Reshaping an antibody against a RelE/ParE family toxin

The surface covered by the antibody lay mostly near the N-terminus of its target, a bacterial RelE/ParE family toxin from a type II toxin-antitoxin system. It ran from a strand, through a short loop and across a helical face, and it mixed hydrophobic side chains with charges of both signs.

The target sequence was: MSYTIVYYSEAVQEEIRALPATLLARYFCLTDRMEEYGANLGYPHTEAFGDGLFELRLKGVEGIARVFYCTLVGKRIVMLHGFVKKSPKTPPKERRIAEARMKEIKNANSR

The starting antibody, an Fv of heavy and light variable domains, was: VH: EVQLVESGGGLIQPGGSLRLSCAASGLELEDYDIHWVRQAPGKGLEWVSVLTSFGRINYADSVKGRFTISRNNSKNTLYLQMNSLRAEDTAIYYCARSNILRIFSWGQGTLVTVSS VL: DIQMTQSPSSVSASVGDRVTITCRASQGIKDYLAWYQQKPGKAPQLLIYAASILRSGVPPRFSGSGSGTDFTLTITSLQPEDFASYYCQQYGVSPPVTFGGGTKVEIK

The predicted pose of the binder on its target:
């Protein structure tokens, strides 16, 4: 049985599509594996934060990007927020965006 | 196991109408961008239409105004309503799914023949 | 609208040969290009995406290269199962999907 990659919004799809080419290629490679093996591919590809929140770690010649995602029932993996890292630390606002979107999705799916 | 199965093809006269179906199993069609792609006998692939997971619709200029893509989520089935059919619409019609427009999975196709 | 020009339209080759297929976009598409293989009587199958990334399970004799407008698919040692038609497809600009005209690889 396979998992499904879905997106929080069209804007998130466009954020990810706008990633530099090598980082987008890495995104497809890793999400193909997630469809087969599930949300937690493990270090160095993914990081789990608890409460079902995860981060895809994309690294390539153009730099580094992150994509936050969460898991839902029905083997769905929801892409929440993607961005290119411009500093060694992820700005806290990027994680807060993802957490807010995760709450919204989980609330909508609990009814 | 994921399957996309097209049906509804057949022989129709020019000017006629036909509705194709693409039934899915092992996935929910509403989670994907789903395309119709056609291939005339002995010819190349031609993109026809897409219905995105967010409900956006696009058509190739050659079919715009004549073809309508739609989905019934409860039946997990994609449709292509084809009106005002022409001889040049003769083709095998495939349904196909994509992620960010990268098509990665195809059905086996259904043949539509438009002739007198 | 974007045009995808694929060449050659056909090539006759022997097992073991190196085959090169080119695809040219009429405007820049970065590396948003896929290659498909279609065997007679079958649906197409995704071979390469992002211009150069092999789909899982694709033999390493296949490779893709290029960016921007000029792209190449190479088979370094043709096998009997590789006799098929090959199509490039852009997914970088509107209209959202455009295929090249195809290249048929035939036994010499």
């Amino acid at each position: 049985m396979s998992y499904t990659i879905v997106y929080y919004s069209e804007a998130v799809q466009e954020e990810i599509r706008a990633l530099p080419a090598t980082l987008l290629a890495r995104y497809f490679c890793l999400t193909d594996r997630m469809e087969e093996y599930g949300a937690n591919l493990g270090y160095p590809h993914t990081e789990a934060f608890g409460d079902g929140l995860f981060e895809l770690r994309l690294k390539g010649v153009e730099g580094i990007a992150r994509v936050f995602y969460c898991t839902l029932v029905g083997k769905r993996i929801v892409m929440l927020h993607g961005f290119v890292k411009k500093s060694p630390k992820t700005p806290p606002k990027e994680r807060r965006i993802a957490e807010a979107r995760m709450k919204e999705i989980k609330n909508a799916n609990s009814r | 196991e994921v399957q996309l199965v097209e049906s509804g093809g057949g022989l129709i006269q020019p000017g006629g109408s036909l509705r194709l179906s693409c039934a899915a199993s092992g996935l929910e069609l509403e989670d994907y961008d789903i395309h119709w792609v056609r291939q005339a006998p002995g010819k190349g692939l031609e993109w026809v239409s897409v219905l995105t997971s967010f409900g956006r619709i696009n058509y190739a200029d050659s079919v715009k105004g004549r073809f309508t893509i739609s989905r019934n989520n409860s039946k997990n089935t994609l449709y292509l309503q084809m009106n005002s059919l022409r001889a040049e619409d003769t083709a095998i019609y495939y349904c196909a799914r994509s992620n960010i427009l990268r098509i990665f999975s195809w059905g086996q196709g259904t043949l539509v023949t438009v002739s007198s | 609208d974007i045009q995808m020009t694929q060449s050659p339209s056909s090539v006759s080759a022997s097992v073991g040969d190196r085959v090169t297929i080119t695809c040219r976009a009429s405007q820049g598409i970065k590396d948003y290009l896929a290659w498909y293989q279609q065997k007679p009587g079958k649906a197409p199958q995704l071979l390469i995406y992002a211009a150069s990334i092999l789909r899982s399970g694709v033999p390493p004799r296949f490779s893709g290269s290029g960016s921007g407008t000029d792209f190449t698919l190479t088979i370094t040692s043709l096998q009997p199962e590789d006799f098929a038609s090959y199509y490039c497809q852009q997914y970088g600009v509107s209209p959202p999907v455009t295929f090249g005209g195809g290249t048929k690889v035939e036994i010499k």

All structures and outcomes here were computed, and none was confirmed by experiment. Residues are numbered sequentially along each chain, and antibody residues are labelled heavy or light. Each variant was made from, and compared with, the best design up to that point, called the parent.

The first variant was heavy Ile100Thr + light Tyr32Arg. The isoleucine, in CDR-H3, lay among target Tyr7, Ile16, Arg17 and Phe28, while the tyrosine touched target Leu24 and hydrogen-bonded to the backbone of Arg17. The prediction read as a probable loss in affinity. The smaller, more polar threonine reached only Phe28. The arginine kept the backbone bond but put its positive charge close to that of Arg17. Either poorer packing or repulsion could have been responsible.

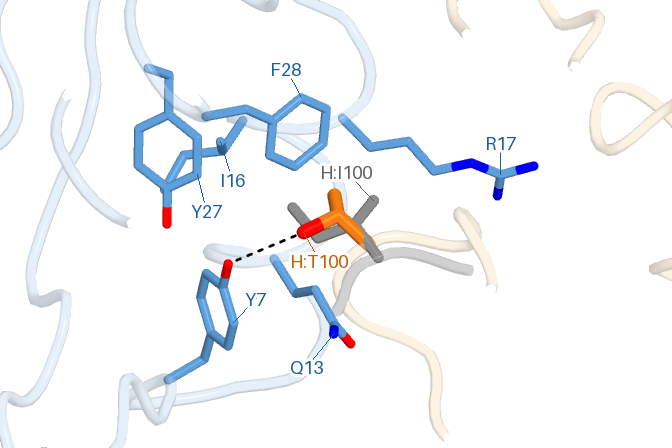
Heavy Ile100Thr is shown near target Tyr7, Ile16, Arg17 and Phe28, with the old side chain gray, the new one orange and target residues blue. In every panel, a dashed line is a polar contact in that particular model; the text goes by what most predictions agree on, which may be fewer bonds.

Light Tyr32Asp + light Tyr49Phe changed the same tyrosine along with a framework one, which rested on target Phe28 and hydrogen-bonded to the backbone of Cys29. The variant was expected to bind on par with the parent. The aspartate only grazed target Leu24, and the phenylalanine lay against Phe28 and Cys29. Both tyrosine hydrogen bonds had gone, which suggested that neither was essential here.

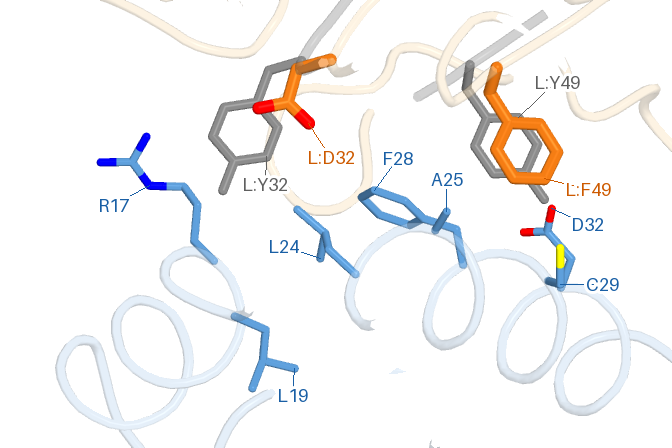
Light Tyr49Phe and light Tyr32Asp are shown with target Arg17, Leu24, Phe28 and Cys29.

Light Lys30Arg replaced a CDR-L1 residue that had no steady hold on the target. Its predicted binding outlook was neutral. The arginine found the backbone of target Leu19, but a hydrogen bond at the rim competes with water and may have been worth little.

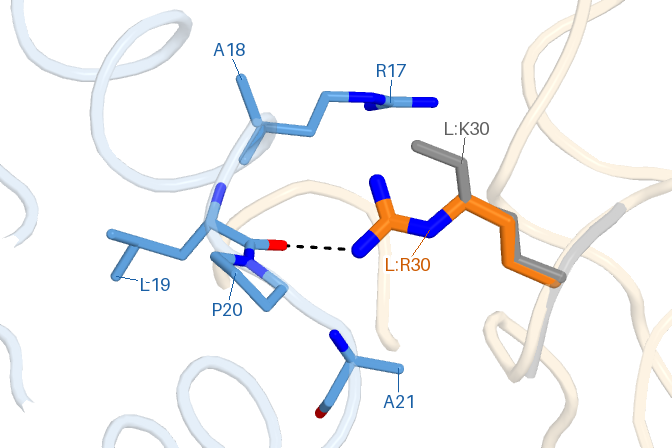
Light Lys30Arg is shown beside target Ala18, Leu19 and Pro20.

In heavy Arg56Lys + light Asp31Tyr, the original arginine formed a salt bridge with target Glu10, and the aspartate sat against target Ala21. The modelling pointed to no real difference in affinity. The lysine stayed against Glu10 without the bridge, and the tyrosine still met Ala21. Unless the swaps offset each other, neither position was very demanding.

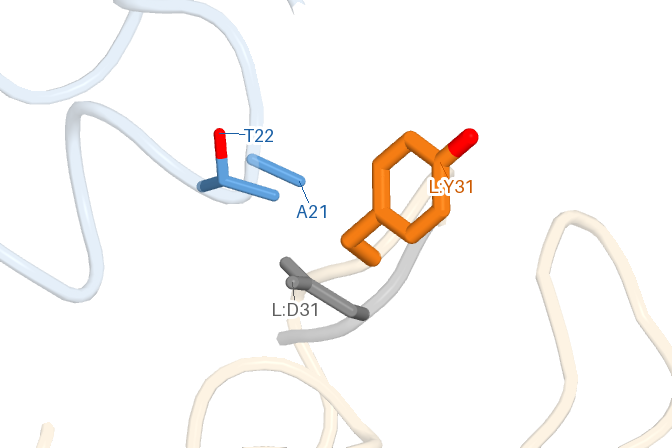
Light Asp31Tyr is shown beside target Ala21 and Thr22.

Heavy Phe54Arg + light Ala50Val altered both chains. The phenylalanine, in CDR-H2, lay across target Tyr7, Ser9 and Glu10, and the alanine touched target Ala25. Predicted binding was far weaker than the parent's. The complex could not be placed reliably, so there were no new contacts to interpret. Losing a flat aromatic surface and crowding a close approach to the helix were both plausible causes.

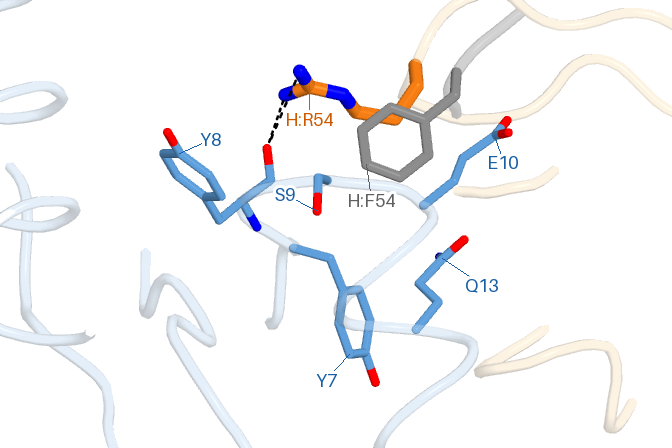
Heavy Phe54Arg is shown with target Tyr7, Tyr8, Ser9 and Glu10.

Heavy Asp31Leu removed a CDR-H1 carboxylate that nestled against target Thr4, Val6 and Arg76 and formed a salt bridge with the last of these. The computed outlook for binding was essentially unchanged. Leucine covered the same strand residues without the charge pair, so hydrophobic contact may have made up for the lost bridge.

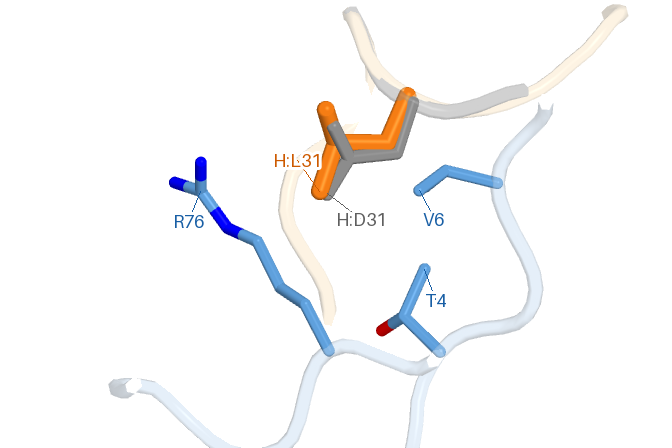
Heavy Asp31Leu is shown against target Thr4, Val6 and Arg76.

Heavy Phe54Ser + light Tyr91Gln replaced the ring over target Tyr7, Ser9 and Glu10, together with a CDR-L3 residue that made a backbone hydrogen bond to target Arg17. The prediction was a large loss in affinity, and again no trustworthy arrangement emerged. Removal of heavy Phe54 was common to both such cases, which cast suspicion on it, although the accompanying swaps could not be cleared.

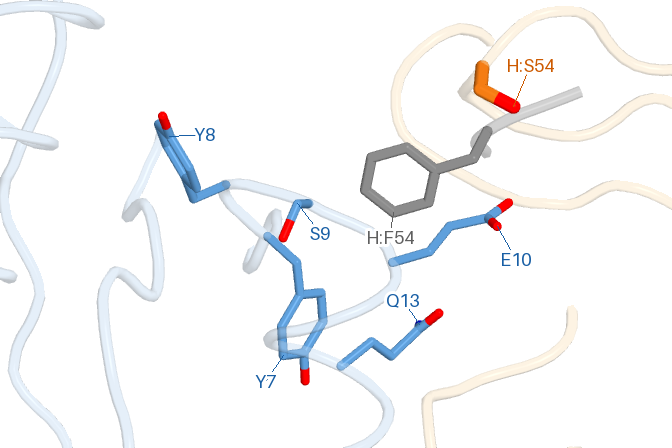
Heavy Phe54Ser is shown with target Tyr7, Tyr8, Ser9 and Glu10.

Heavy Tyr32Phe + heavy Phe54His exchanged rings for rings. The tyrosine touched and hydrogen-bonded to target Thr4, and the phenylalanine covered the stretch from target Tyr7 to Glu10. The variant was expected to bind more weakly than the parent. The new phenylalanine kept the Thr4 contact without the bond, while histidine kept the old neighbours and added a bond to the Tyr7 backbone. A smaller, more polar ring may have been a partial substitute at heavy 54, but the missing hydroxyl at heavy 32 could also have mattered.

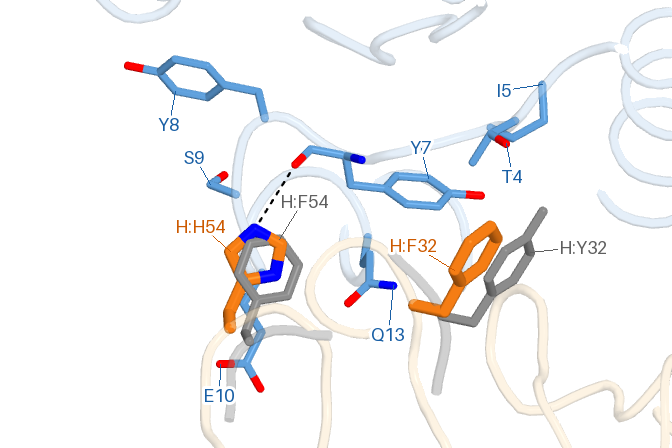
Heavy Phe54His and heavy Tyr32Phe are shown with target Thr4, Tyr7, Ser9 and Glu10.

Heavy Ile100Leu merely moved the branch point of the side chain lying among target Tyr7, Ile16, Arg17 and Phe28. Its predicted binding outlook was positive, and it became the parent. Leucine kept those neighbours, reached target Gln13 and Tyr27 as well, and made a backbone hydrogen bond to Arg17, although light Gly92 lost its own bond to that residue. This swap stood alone and so earned the credit. Branching farther from the backbone probably let it fill the hydrophobic hollow better.

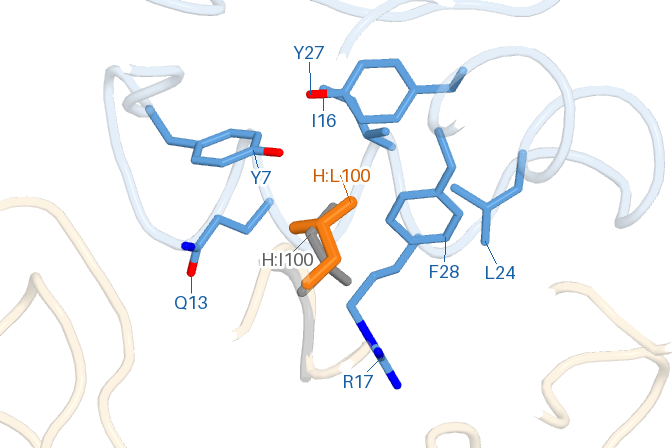
Heavy Ile100Leu is shown among target Tyr7, Gln13, Ile16, Arg17, Tyr27 and Phe28.

Light Asp31Asn + light Tyr91Ile followed. The aspartate touched target Ala21, and the tyrosine now leaned on target Phe28 besides its backbone bond to Arg17. The prediction indicated a gain in affinity, and both swaps were carried forward. The new residues' own contacts did not explain it, since asparagine only brushed Ala21 and isoleucine made no lasting contact. Elsewhere, heavy Glu30 gained a salt bridge with target Arg76, and heavy Leu101 met Arg17. Heavy Tyr32 and heavy Asn99 lost their hydrogen bonds to target Thr4 and Tyr7, and heavy Leu100 left Tyr27. The antibody may have settled slightly differently as a whole.

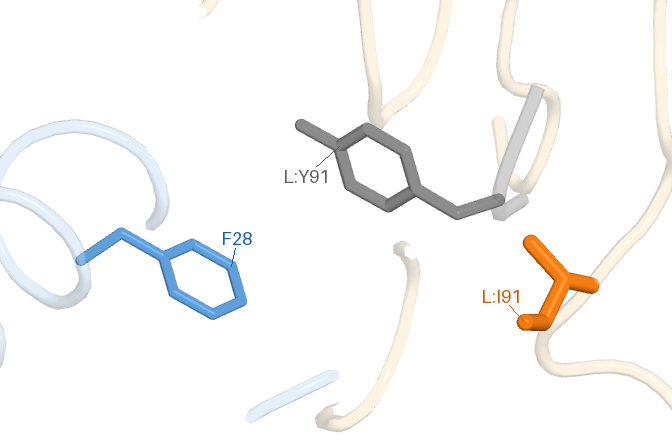
Light Tyr91Ile is shown near target Phe28.

Heavy Asp31Ser + light Tyr32Leu replaced the aspartate that lay on target Thr4, Val6 and Arg76 and the tyrosine that touched and hydrogen-bonded to target Arg17. Predicted binding was weaker than the parent's. Serine only skimmed the strand, leucine had no stable contact, and both heavy-chain salt bridges to Arg76 disappeared. Given the earlier tolerance of leucine at heavy 31, serine may have fallen short by supplying neither charge nor bulk, though the light swap could have contributed.

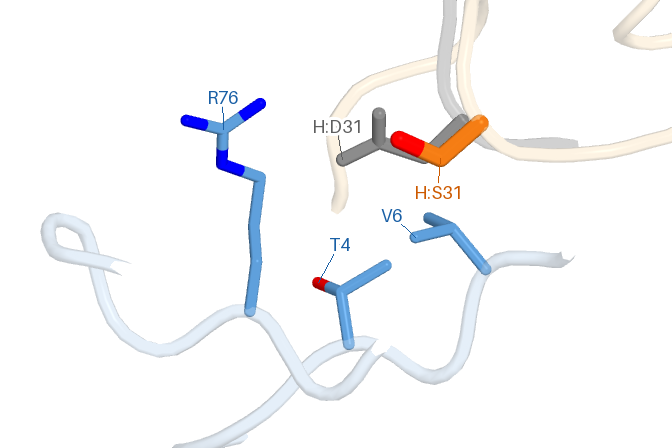
Heavy Asp31Ser is shown beside target Thr4, Val6 and Arg76.

Heavy Tyr32Asp + heavy Leu100Gly changed the ring against target Thr4 and the leucine among target Tyr7, Gln13, Ile16, Arg17 and Phe28. The computed outlook for binding was strongly negative. The aspartate made no steady contact, glycine scarcely reached Arg17, and the antibody shifted. Heavy Phe54 lost target Tyr8, heavy Leu101 lost Arg17, and heavy Arg102 came off Phe28. Emptying the hollow was the likeliest cause, although it was not tested alone.

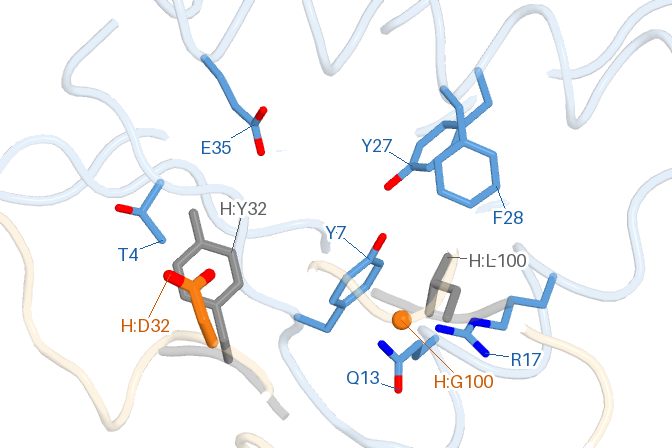
Heavy Leu100Gly and heavy Tyr32Asp are shown with target Thr4, Tyr7, Arg17 and Phe28.

Light Lys30Arg was tried again in the current parent, where the lysine still had no regular partner. The prediction again suggested no real difference in affinity. This time the arginine just grazed target Ala18, as would be expected of a flexible side chain at the edge of the interface.

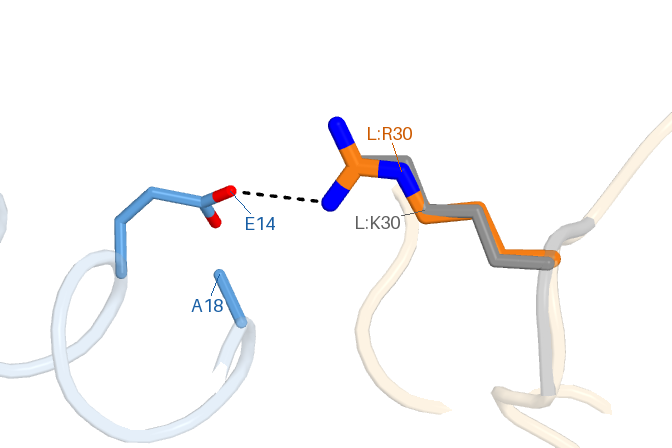
Light Lys30Arg is shown near target Glu14 and Ala18.

In heavy Asn99Lys + light Ser52Phe, the asparagine had only a glancing contact with target Phe28, and the serine, in CDR-L2, had no consistent one. The variant was expected to bind more strongly than the parent, and it took the parent's place. Lysine formed a salt bridge with target Glu35, phenylalanine covered target Ala21 and Ala25, and light Gly92 regained its backbone bond to Arg17. Both swaps made chemical sense: a long cation reached an acid, and a ring lay where small alanines left the helix accessible. Their shares of the gain could not be separated.

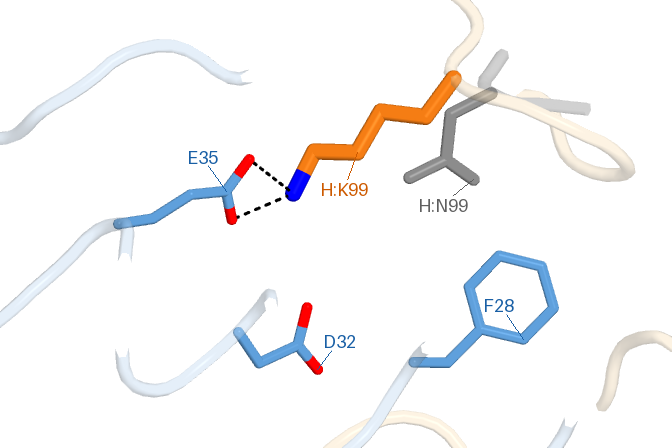
Heavy Asn99Lys is shown with target Phe28, Asp32 and Glu35.

Heavy Leu101Pro + light Tyr49Arg altered two residues bordering target Phe28, of which the leucine also touched target Arg17. The predicted binding outlook was much poorer. Proline kept only Phe28, and arginine traded that ring for a salt bridge with target Asp32. Light Tyr32 and light Ile53 picked up target Leu24 and Cys29, but heavy Leu100 lost Ile16, heavy Arg102 lost its contact with Phe28, and light Phe52 lost Ala21. Proline may have distorted CDR-H3, and a charge pair may have been a poor exchange for aromatic packing.

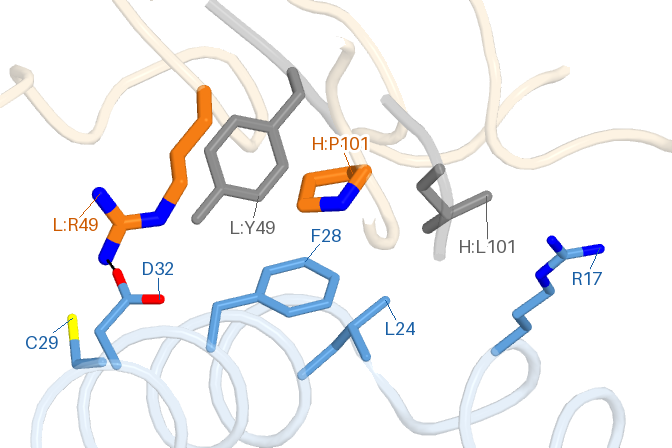
Light Tyr49Arg and heavy Leu101Pro are shown with target Arg17, Phe28 and Asp32.

Heavy Leu100Arg + light Gly92Ala replaced the leucine in the hollow and the glycine whose backbone bonded to target Arg17. The modelling pointed to a loss in affinity. The arginine turned toward target Ile5, Tyr27, Phe28 and Thr31, hydrogen-bonding to the threonine and forming salt bridges with Asp32 and Glu35. Alanine touched Arg17 without the bond, and several other contacts rearranged. The new polar interactions looked attractive, but they probably could not repay leaving the space by target Tyr7 and Ile16 unfilled.

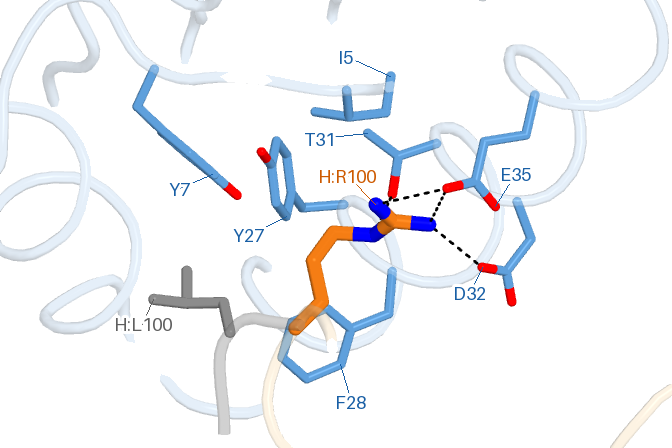
Heavy Leu100Arg is shown with target Tyr7, Phe28, Thr31, Asp32 and Glu35.

Light Gly92Asp + light Val97Ala changed the same glycine, still bonded to target Arg17, and a valine with no steady target contact. Predicted binding was on par with the parent's. Aspartate exchanged the backbone bond for a salt bridge with Arg17, and the alanine remained uninvolved. Heavy Arg102 meanwhile lost its bridge to target Asp32, so gain and loss may have cancelled.

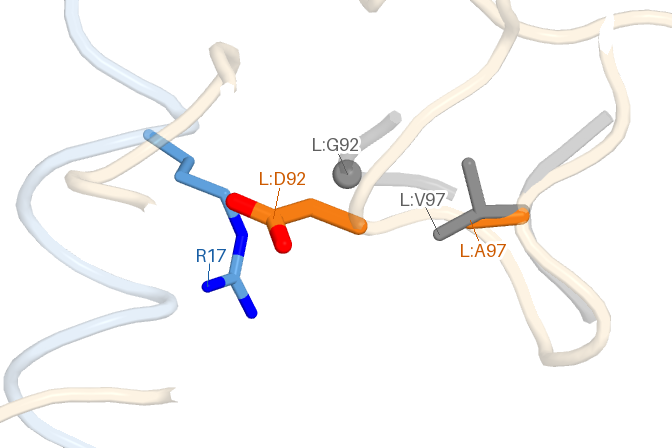
Light Gly92Asp and light Val97Ala are shown with target Arg17.

The best design overall therefore carried heavy Asn99Lys + heavy Ile100Leu + light Asp31Asn + light Ser52Phe + light Tyr91Ile. It was predicted to bind far better than the starting antibody, and its interface was modelled with confidence.

Its sequence was: VH: EVQLVESGGGLIQPGGSLRLSCAASGLELEDYDIHWVRQAPGKGLEWVSVLTSFGRINYADSVKGRFTISRNNSKNTLYLQMNSLRAEDTAIYYCARSKLLRIFSWGQGTLVTVSS VL: DIQMTQSPSSVSASVGDRVTITCRASQGIKNYLAWYQQKPGKAPQLLIYAAFILRSGVPPRFSGSGSGTDFTLTITSLQPEDFASYYCQQIGVSPPVTFGGGTKVEIK

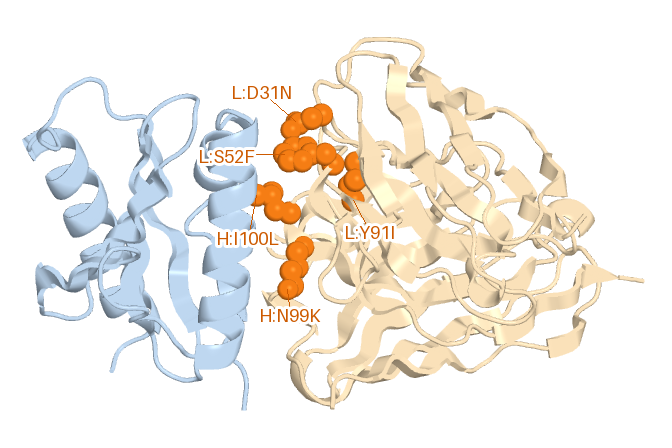
The whole final complex is shown with the target pale blue, the antibody pale orange and the side chains that differ from the start as orange spheres.

The predictions favored a hydrophobic centre on this target. The clearest preference was for leucine at heavy 100, filling the hollow among target Tyr7, Gln13, Ile16, Arg17 and Phe28. Heavy Leu101, light Ile53 and a ring at light 49 surrounded Phe28, while heavy Phe54 covered the stretch from target Tyr7 to Glu10. Farther out, the favored design laid light Phe52 over target Ala21 and Ala25, and held target Arg17 with light Tyr32 and light Gly92.

Around that centre, the predictions favored complementary charges: heavy Lys99 and Arg102 facing target Glu35 and Asp32, and heavy Glu30 and Asp31 facing target Arg76. Individual salt bridges could be given up, however, as at heavy 31 and heavy 56, and light 30 and 31 tolerated change. The swaps to avoid, on the evidence of paired changes, were small or charged residues at heavy 100, replacement of heavy Phe54, proline at heavy 101, and arginine at light 32 or 49. Added polar contacts were not predicted to rescue a variant that had given up its central packing.